Client: The target is a DUF2247 domain-containing protein from Bacillaceae, with this sequence: MNQGAVVWQFEKRKWRFGILAYLKMKHLDDFGELLNKVTEVYADFNYPEDMNSLINYLPPKDGYNPSQYSKDENLVRLINIFNDFLNKEQQNLQNDMTL

The starting nanobody, numbered sequentially along the chain, is: QVQLVESGGGLVQAGDSLRLSCAASGRDVYYLATGWFRQALGKEREFVAVIVEIDDSTYYTDSVKGRFTISRDNAKNTVYLQMNSLKPEDTAVYYCARYTKATRRYLYRADEYDYWGQGTQVTVSS

Backbone model:
């Protein structure tokens, strides 16, 4: 495996995490704007599949039906998924650093 | 639908402590915050404390600050209200509620909470 490419992909993931963590802190009172910015990061990082569940224009994969809930409830769902994603990504990056 | 059940209420003496629990069942609704409200006889329901899901920030009404602590256990889907140094004026029915708005602006307002428990009585004798 090319060591330079592996280091670059890991640094790219660290950079993505840093941006998303910053956005969470910056937009604590405006979750609609936060999710818009998360969608911009998704595009900027070339549509990574591990972010698909965070994206409001993609269909849910887990059987969730957005038409059964209010707009706010749908936004809060995505915010909870985003928070879980950040927590898992933090753990993954810490674990991968020791490889 | 989420169903909320409060427990841990009772009759205690002034200066005692109680710990209220708010257990949730049903996994169909995401929420931003869980709050505790109370209603004394003949009065309107009032805000006590709230914990925000995304960052665990907590807010309290002034009369309970320093005496009450709200916390949550993510694994058990349960929110607690630890009530220390209880006073007779804390006597009320205590309700937990879920806040599903996508803003922190109205966390203190009971009419902005969408899901409520049935309440648990706390009575503090002098």
């Amino acid at each position: 495996m090319n060591q330079g490419a592996v280091v670059w992909q890991f640094e790219k993931r660290k950079w993505r995490f840093g941006i998303l963590a910053y956005l969470k802190m910056k937009h604590l009172d405006d979750f609609g704007e936060l999710l818009n910015k998360v969608t911009e990061v998704y595009a900027d990082f070339n549509y990574p599949e591990d972010m698909n569940s965070l994206i409001n224009y993609l269909p849910p994969k887990d059987g969730y039906n957005p038409s059964q809930y209010s707009k706010d409830e749908n936004l809060v769902r995505l915010i909870n998924i985003f928070n879980d994603f950040l927590n898992k990504e933090q753990q993954n990056l810490q674990n991968d650093m020791t490889l | 639908q989420v169903q909320l059940v409060e427990s841990g209420g009772g009759l205690v003496q002034a200066g005692d402590s109680l710990r209220l629990s708010c257990a949730a069942s049903g996994r169909d609704v995401y929420y931003l915050a869980t709050g505790w409200f109370r209603q004394a006889l003949g009065k309107e329901r009032e805000f006590v404390a709230v914990i925000v899901e995304i960052d665990d920030s907590t807010y309290y009404t002034d009369s309970v600050k320093g005496r009450f602590t709200i916390s949550r256990d993510n694994a058990k889907n349960t929110v607690y209200l630890q009530m220390n140094s209880l006073k007779p004026e804390d006597t009320a029915v205590y309700y937990c509620a879920r806040y599903t708005k996508a803003t922190r602006r109205y966390l203190y307002r009971a009419d902005e909470y969408d899901y409520w428990g049935q309440g648990t009585q706390v009575t503090v004798s002098s």

Consultant: All the structures and binding outcomes here are computed predictions rather than measurements.

Client: What happens with K101->R + R104->G in CDR3?

Consultant: K101 only grazes target D72 and V76, while R104 hydrogen-bonds to the backbone of target L28. The pair is predicted to weaken binding, and no reliable pose emerges. Glycine cannot make that side-chain bond and may loosen the loop, but the two substitutions are not separated here.

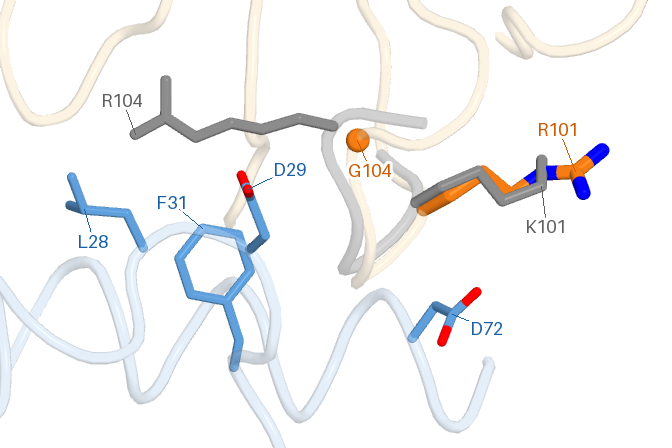
R104->G + K101->R overlaid on the parent's pose near target L28, D29, F31 and D72, with old side chains gray, new ones orange and target residues blue. In every panel, a dashed line is a polar contact in that particular model; a bond that most other predictions lack is treated as absent in the text.

Client: How about K101->E + Y115->F?

Consultant: Besides K101's light contact, this involves CDR3's Y115, which hydrogen-bonds to target E73. Binding is predicted to weaken, with the pose uncertain. Either substitution could be responsible: phenylalanine lacks the bonding hydroxyl, and glutamate brings negative charge near the target's acidic D72 and E73.

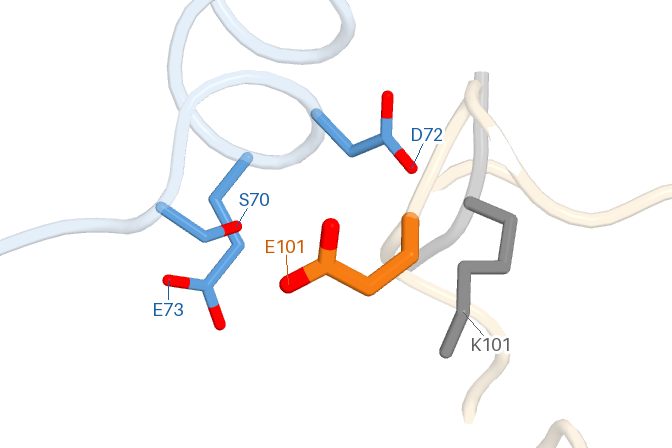
K101->E overlaid on the parent's pose, with target S70, D72 and E73.

Client: And K101->I alone?

Consultant: It replaces the same lysine that brushes target D72 and V76. This mutant is predicted to weaken binding and has no dependable pose. A long, positive side chain may suit these acidic surroundings even with little direct contact.

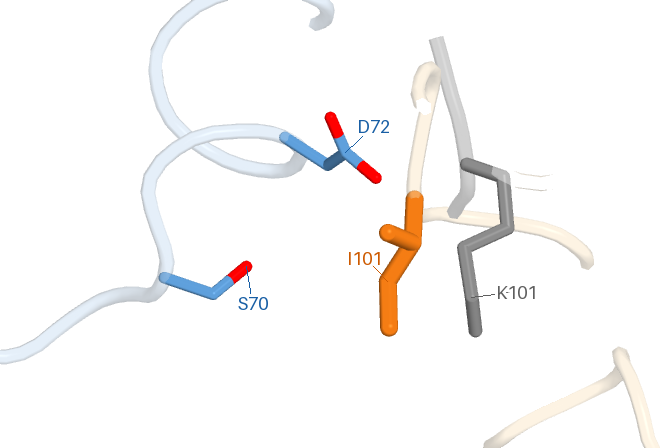
K101->I overlaid on the parent's pose, with target S70 and D72.

Client: What does Y30->S + D114->S do?

Consultant: Y30 in CDR1 rests against target V76, R77 and N80, all helical residues, while D114 in CDR3 makes no persistent contact. The combination is predicted to strengthen binding greatly and becomes the parent sequence. S30 keeps the V76 and R77 contacts, S114 stays clear of the target, and binder V29 now packs against target Y69 and E73. A smaller residue 30 may let CDR1 settle closer, though removing a negative charge at 114 could also contribute.

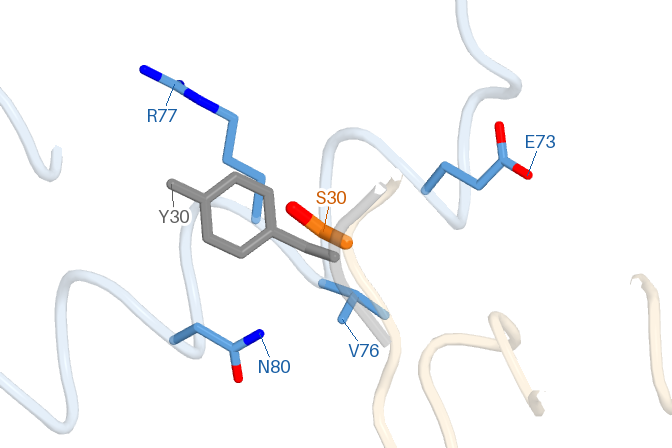
Y30->S with target E73, V76, R77 and N80.

Client: What about D28->P in CDR1?

Consultant: Binder D28 makes only glancing contact with target Y69. Proline is predicted to strengthen binding, so it joins the parent sequence. Its backbone now hydrogen-bonds to Y69. The rigid ring may hold the loop in a shape that presents the carbonyl for this bond.

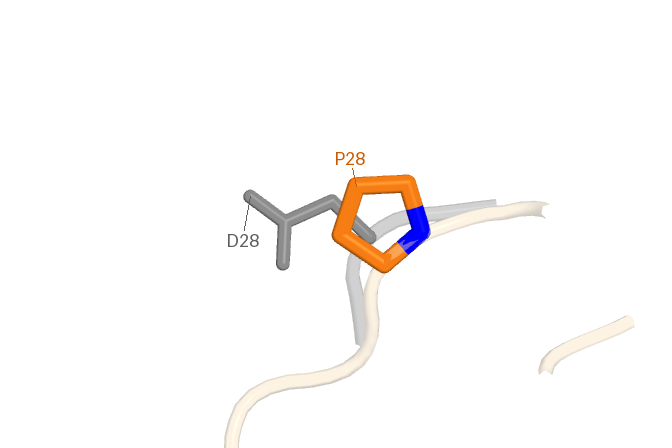
D28->P, with no target residue near enough to be drawn.

Client: How does L32->K + K101->R + Y108->R fare?

Consultant: L32 in CDR1 lies against target F31 and V76, K101 skims target D72 and V76, and Y108 in CDR3 has no lasting contact. Together they are predicted to strengthen binding, and all three enter the parent sequence. K32 still packs on target F31 and adds a hydrogen bond to the backbone of target D29, while R101 and R108 make no new contacts. Binder I54 gains packing with target K24 and L28, and binder T103 with target D30. Lysine's hydrocarbon stem and polar tip plausibly suit that spot, and added positive charge may complement the acidic loop, but no substitution can be credited alone.

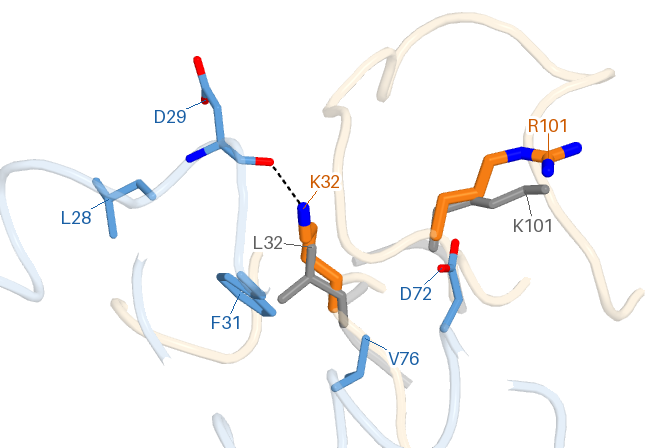
L32->K + K101->R with target L28, D29, F31, D72 and V76.

Client: What is the effect of R27->Y + Y31->V?

Consultant: In CDR1, R27 hydrogen-bonds to the backbone of target Q68 and packs against Q68 and Y69. Y31 bonds through its own backbone to target N80. The mutant is predicted to weaken binding sharply and cannot be placed with confidence. Losing arginine's reach, the tyrosine ring or both could explain it.

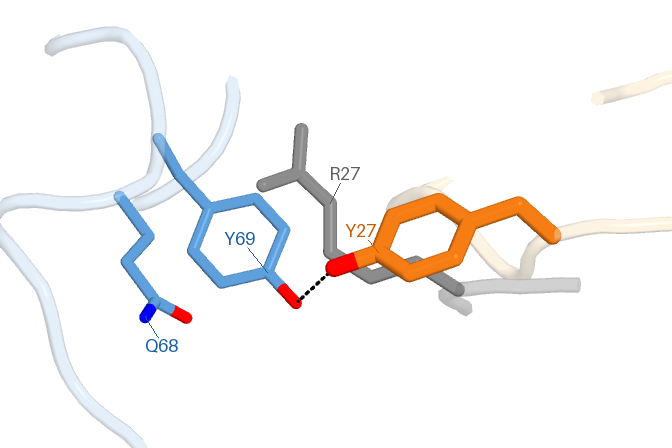
R27->Y with target Q68 and Y69.

Client: And S30->T?

Consultant: Binder S30 sits against target V76 and R77. Threonine is predicted to weaken binding greatly, leaving the pose unresolved. It keeps the hydroxyl, so the extra methyl group may crowd the helix or alter the loop's preferred shape.

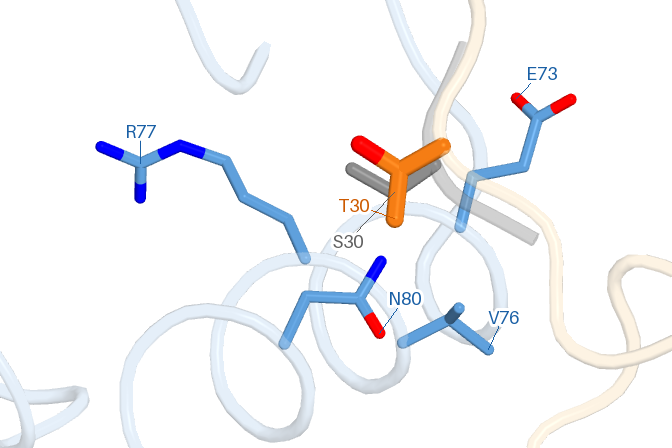
S30->T with target E73, V76, R77 and N80.

Client: What happens with I54->K in CDR2?

Consultant: I54 packs against target K24, L28, F31 and N83, and its backbone hydrogen-bonds to K24 and N83. Binding is predicted to weaken substantially, with no convincing pose. Lysine probably fits poorly because it puts a charge into a largely hydrophobic patch, beside the target's own positive K24.

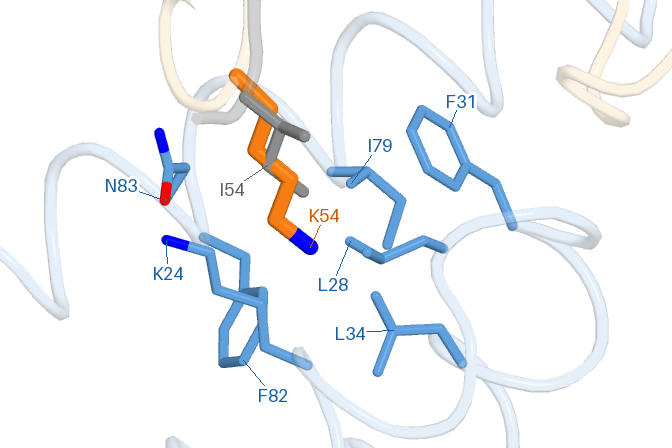
I54->K overlaid on the parent's pose, with target K24, L28, F31, I79 and N83.

Client: How about S30->I + A102->I?

Consultant: S30 contacts target V76 and R77. A102 in CDR3 packs on target D72 and L75, and its backbone hydrogen-bonds to D72 and to the backbone of target F31. This pair is predicted to weaken binding severely and yields no trustworthy pose. Backbone bonding needs a close approach, which extra bulk at 102 might block, though position 30 could account for the loss by itself.

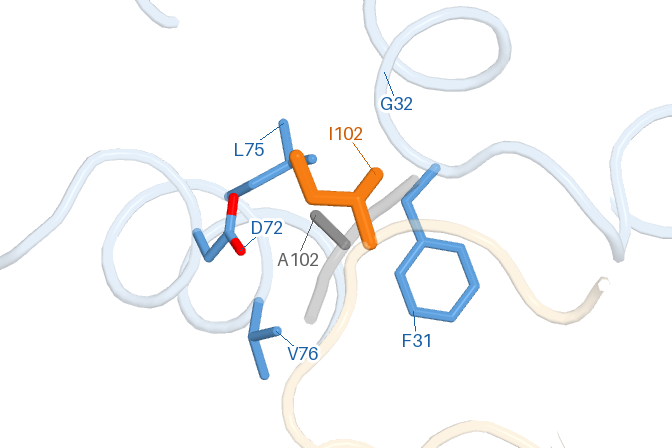
A102->I with target F31, G32, D72, L75 and V76.

Client: What does Y31->E do?

Consultant: Binder Y31 meets the target through its backbone bond to N80. Glutamate is predicted to weaken binding markedly, and the pose becomes uncertain. The contacts do not explain this, since glutamate has the same backbone groups.

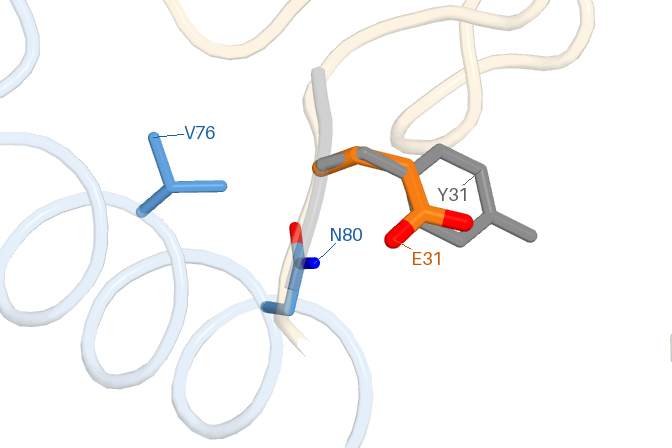
Y31->E overlaid on the parent's pose, with target V76 and N80.

Client: And S30->V?

Consultant: This again replaces the serine against target V76 and R77. Valine is predicted to weaken binding greatly, without a settled pose. Like threonine and isoleucine, it branches right next to the backbone, which may be awkward here with or without a hydroxyl.

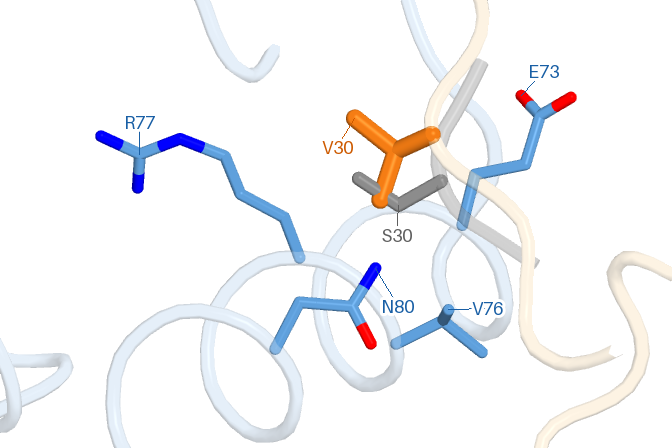
S30->V with target E73, V76, R77 and N80.

Client: What about I54->V?

Consultant: The isoleucine packs against target K24, L28, F31 and N83. Shortening it by one carbon is predicted to weaken binding by a wide margin. V54 keeps the backbone bonds to K24 and N83 and still packs on N83, but loses the packing with K24, L28 and F31. This suggests that the side chain must reach across the patch, and that backbone bonds alone are insufficient.

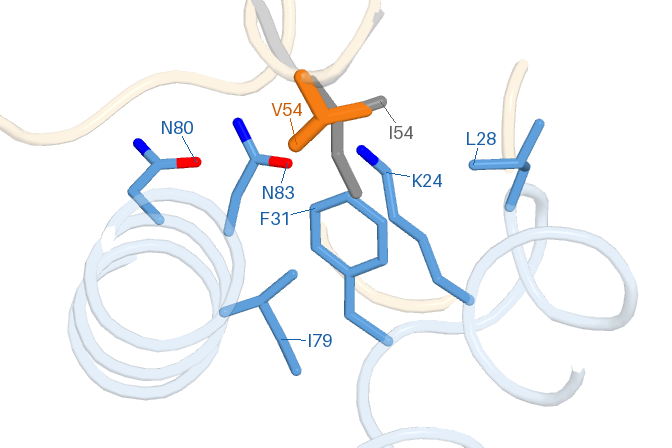
I54->V with target K24, L28, F31, I79, N80 and N83.

Client: How does E53->D + D55->Y fare?

Consultant: These CDR2 residues make only faint contacts, E53 with target N80 and N83, and D55 with target L28. The mutant is predicted to weaken binding considerably and has no reliable pose. Such light contacts explain little, but changing the neighbors of binder I54 may displace it.

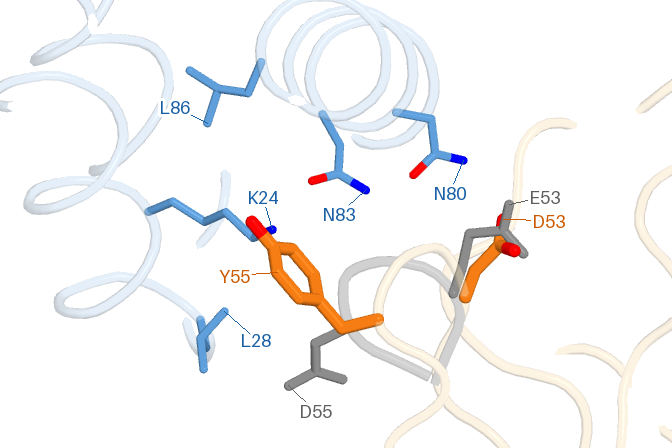
D55->Y + E53->D overlaid on the parent's pose, with target K24, L28, N80, N83 and L86.

Client: What is the effect of Y31->A?

Consultant: It removes the ring from the residue whose backbone bonds to target N80. Binding is predicted to weaken sharply, with the placement in doubt. Since neutral alanine fares poorly too, glutamate's charge is unlikely to be the whole story. The tyrosine may support the shape of CDR1.

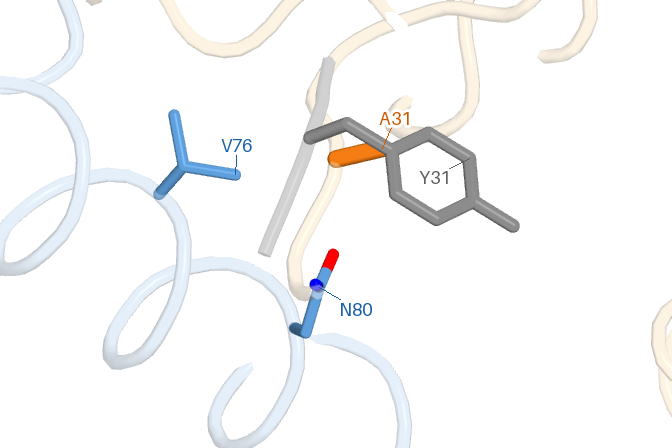
Y31->A with target V76 and N80.

Client: And S30->F + Y31->W + I54->L?

Consultant: S30 touches target V76 and R77, Y31 bonds to target N80, and I54 covers the patch around target L28 and F31. The combination is predicted to weaken binding greatly, and no credible pose results. Larger CDR1 side chains or leucine's different branching could spoil the fit, but their effects cannot be told apart.

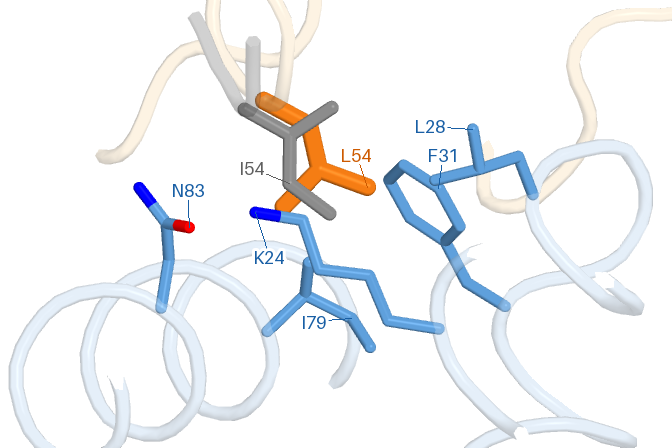
I54->L with target K24, L28, F31, I79 and N83.

Client: What happens with Y31->I + T103->K?

Consultant: Y31 has its backbone bond to target N80, and T103 in CDR3 leans on target D30. This mutant is predicted to weaken binding substantially. I31 keeps the N80 bond, and K103 both packs on D30 and forms a salt bridge with it, but binder K32 loses its bond to the backbone of target D29. The missing tyrosine may have shifted CDR1, or the new lysine may disturb K32. Either way, a new salt bridge does not guarantee a better prediction.

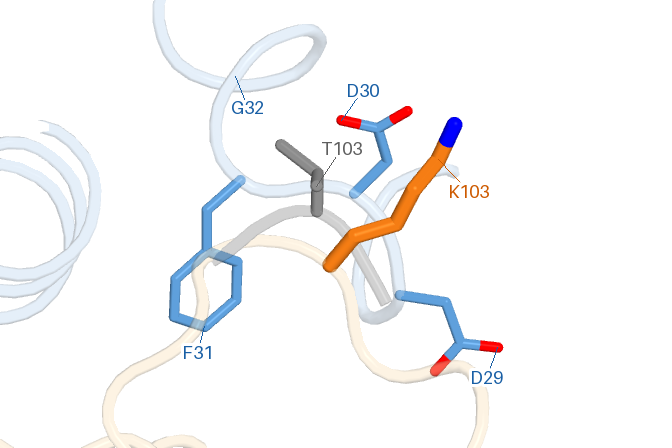
T103->K with target D29, D30, F31 and G32.

Client: How about T100->K in CDR3?

Consultant: T100 packs against target E73. Lysine is predicted to weaken binding severely, leaving no clear pose. Although its charge complements glutamate, the long side chain may not fit where compact threonine does.

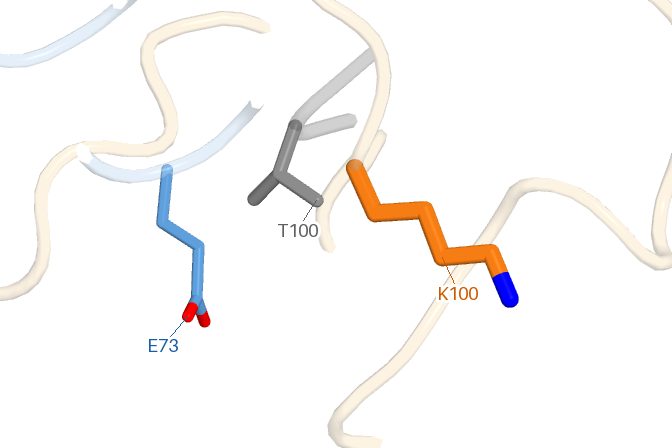
T100->K with target E73.

Client: What does Y31->G + I54->Q do?

Consultant: Y31 bonds to target N80, while I54 packs on target K24, L28, F31 and N83. Binding is predicted to weaken greatly, and the pose is undetermined. Glycine may loosen CDR1 and polar glutamine may suit the hydrophobic patch poorly, and either could suffice.

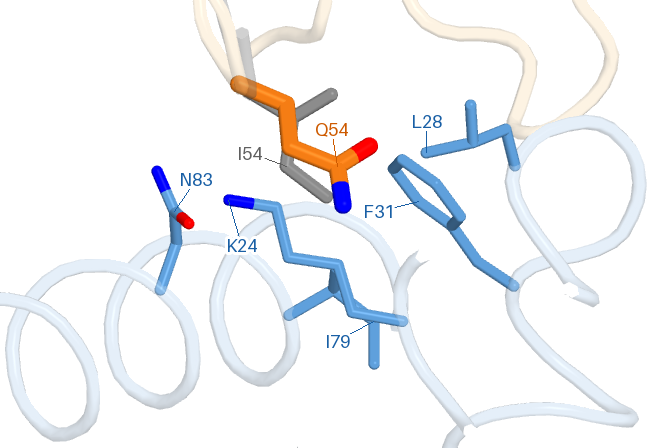
Y31->G + I54->Q is represented by I54->Q overlaid on the parent's pose, with target K24, L28, F31, I79 and N83.

Client: Which design is best overall?

Consultant: It is the parent sequence carrying D28->P + Y30->S + L32->K + K101->R + Y108->R + D114->S. It is predicted to bind far more strongly than the starting nanobody, with moderate confidence in the modelled interface. Its sequence is: QVQLVESGGGLVQAGDSLRLSCAASGRPVSYKATGWFRQALGKEREFVAVIVEIDDSTYYTDSVKGRFTISRDNAKNTVYLQMNSLKPEDTAVYYCARYTRATRRYLRRADEYSYWGQGTQVTVSS

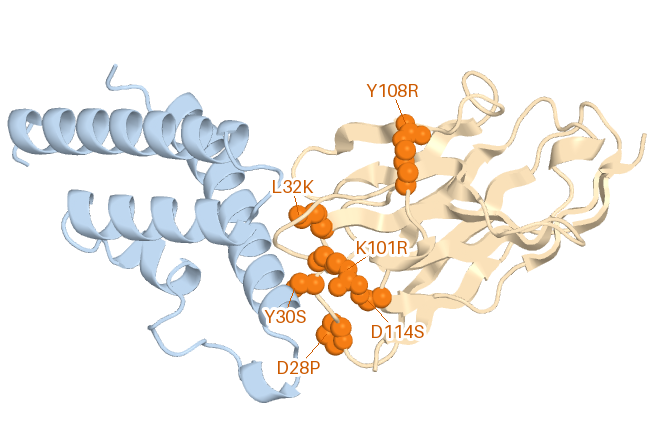
The whole final complex, with the target pale blue, the binder pale orange and the side chains that differ from the start as orange spheres.

Client: What does this target want from a binder?

Consultant: The predictions favor a closely fitted CDR1, with R27 reaching target Q68, proline at 28 bonding to target Y69, and V29 against target Y69 and E73. They favor small, unbranched serine at 30, and tyrosine at 31 even though its contact runs through the backbone. Lysine at 32, which spans target F31 and D29, belongs to a favorable combination. In CDR2, they favor isoleucine at 54 to fill the patch formed by target K24, L28, F31 and N83.

In CDR3, the favored design keeps compact T100, A102 and T103 against target E73, D72 and D30 respectively, and a positive residue at 101. R104 bonds backbone to backbone with target D29, R105 forms a salt bridge with it, and Y115 hydrogen-bonds to target E73. Support for keeping 102, 103, 104 and 115 comes from contacts and combined substitutions only.

The predictions disfavor branching at 30, replacing the tyrosine at 31, shortening or charging 54, and lysine at 100. Positive charge appears to suit this acidic surface only where it preserves the close packing and backbone hydrogen bonds.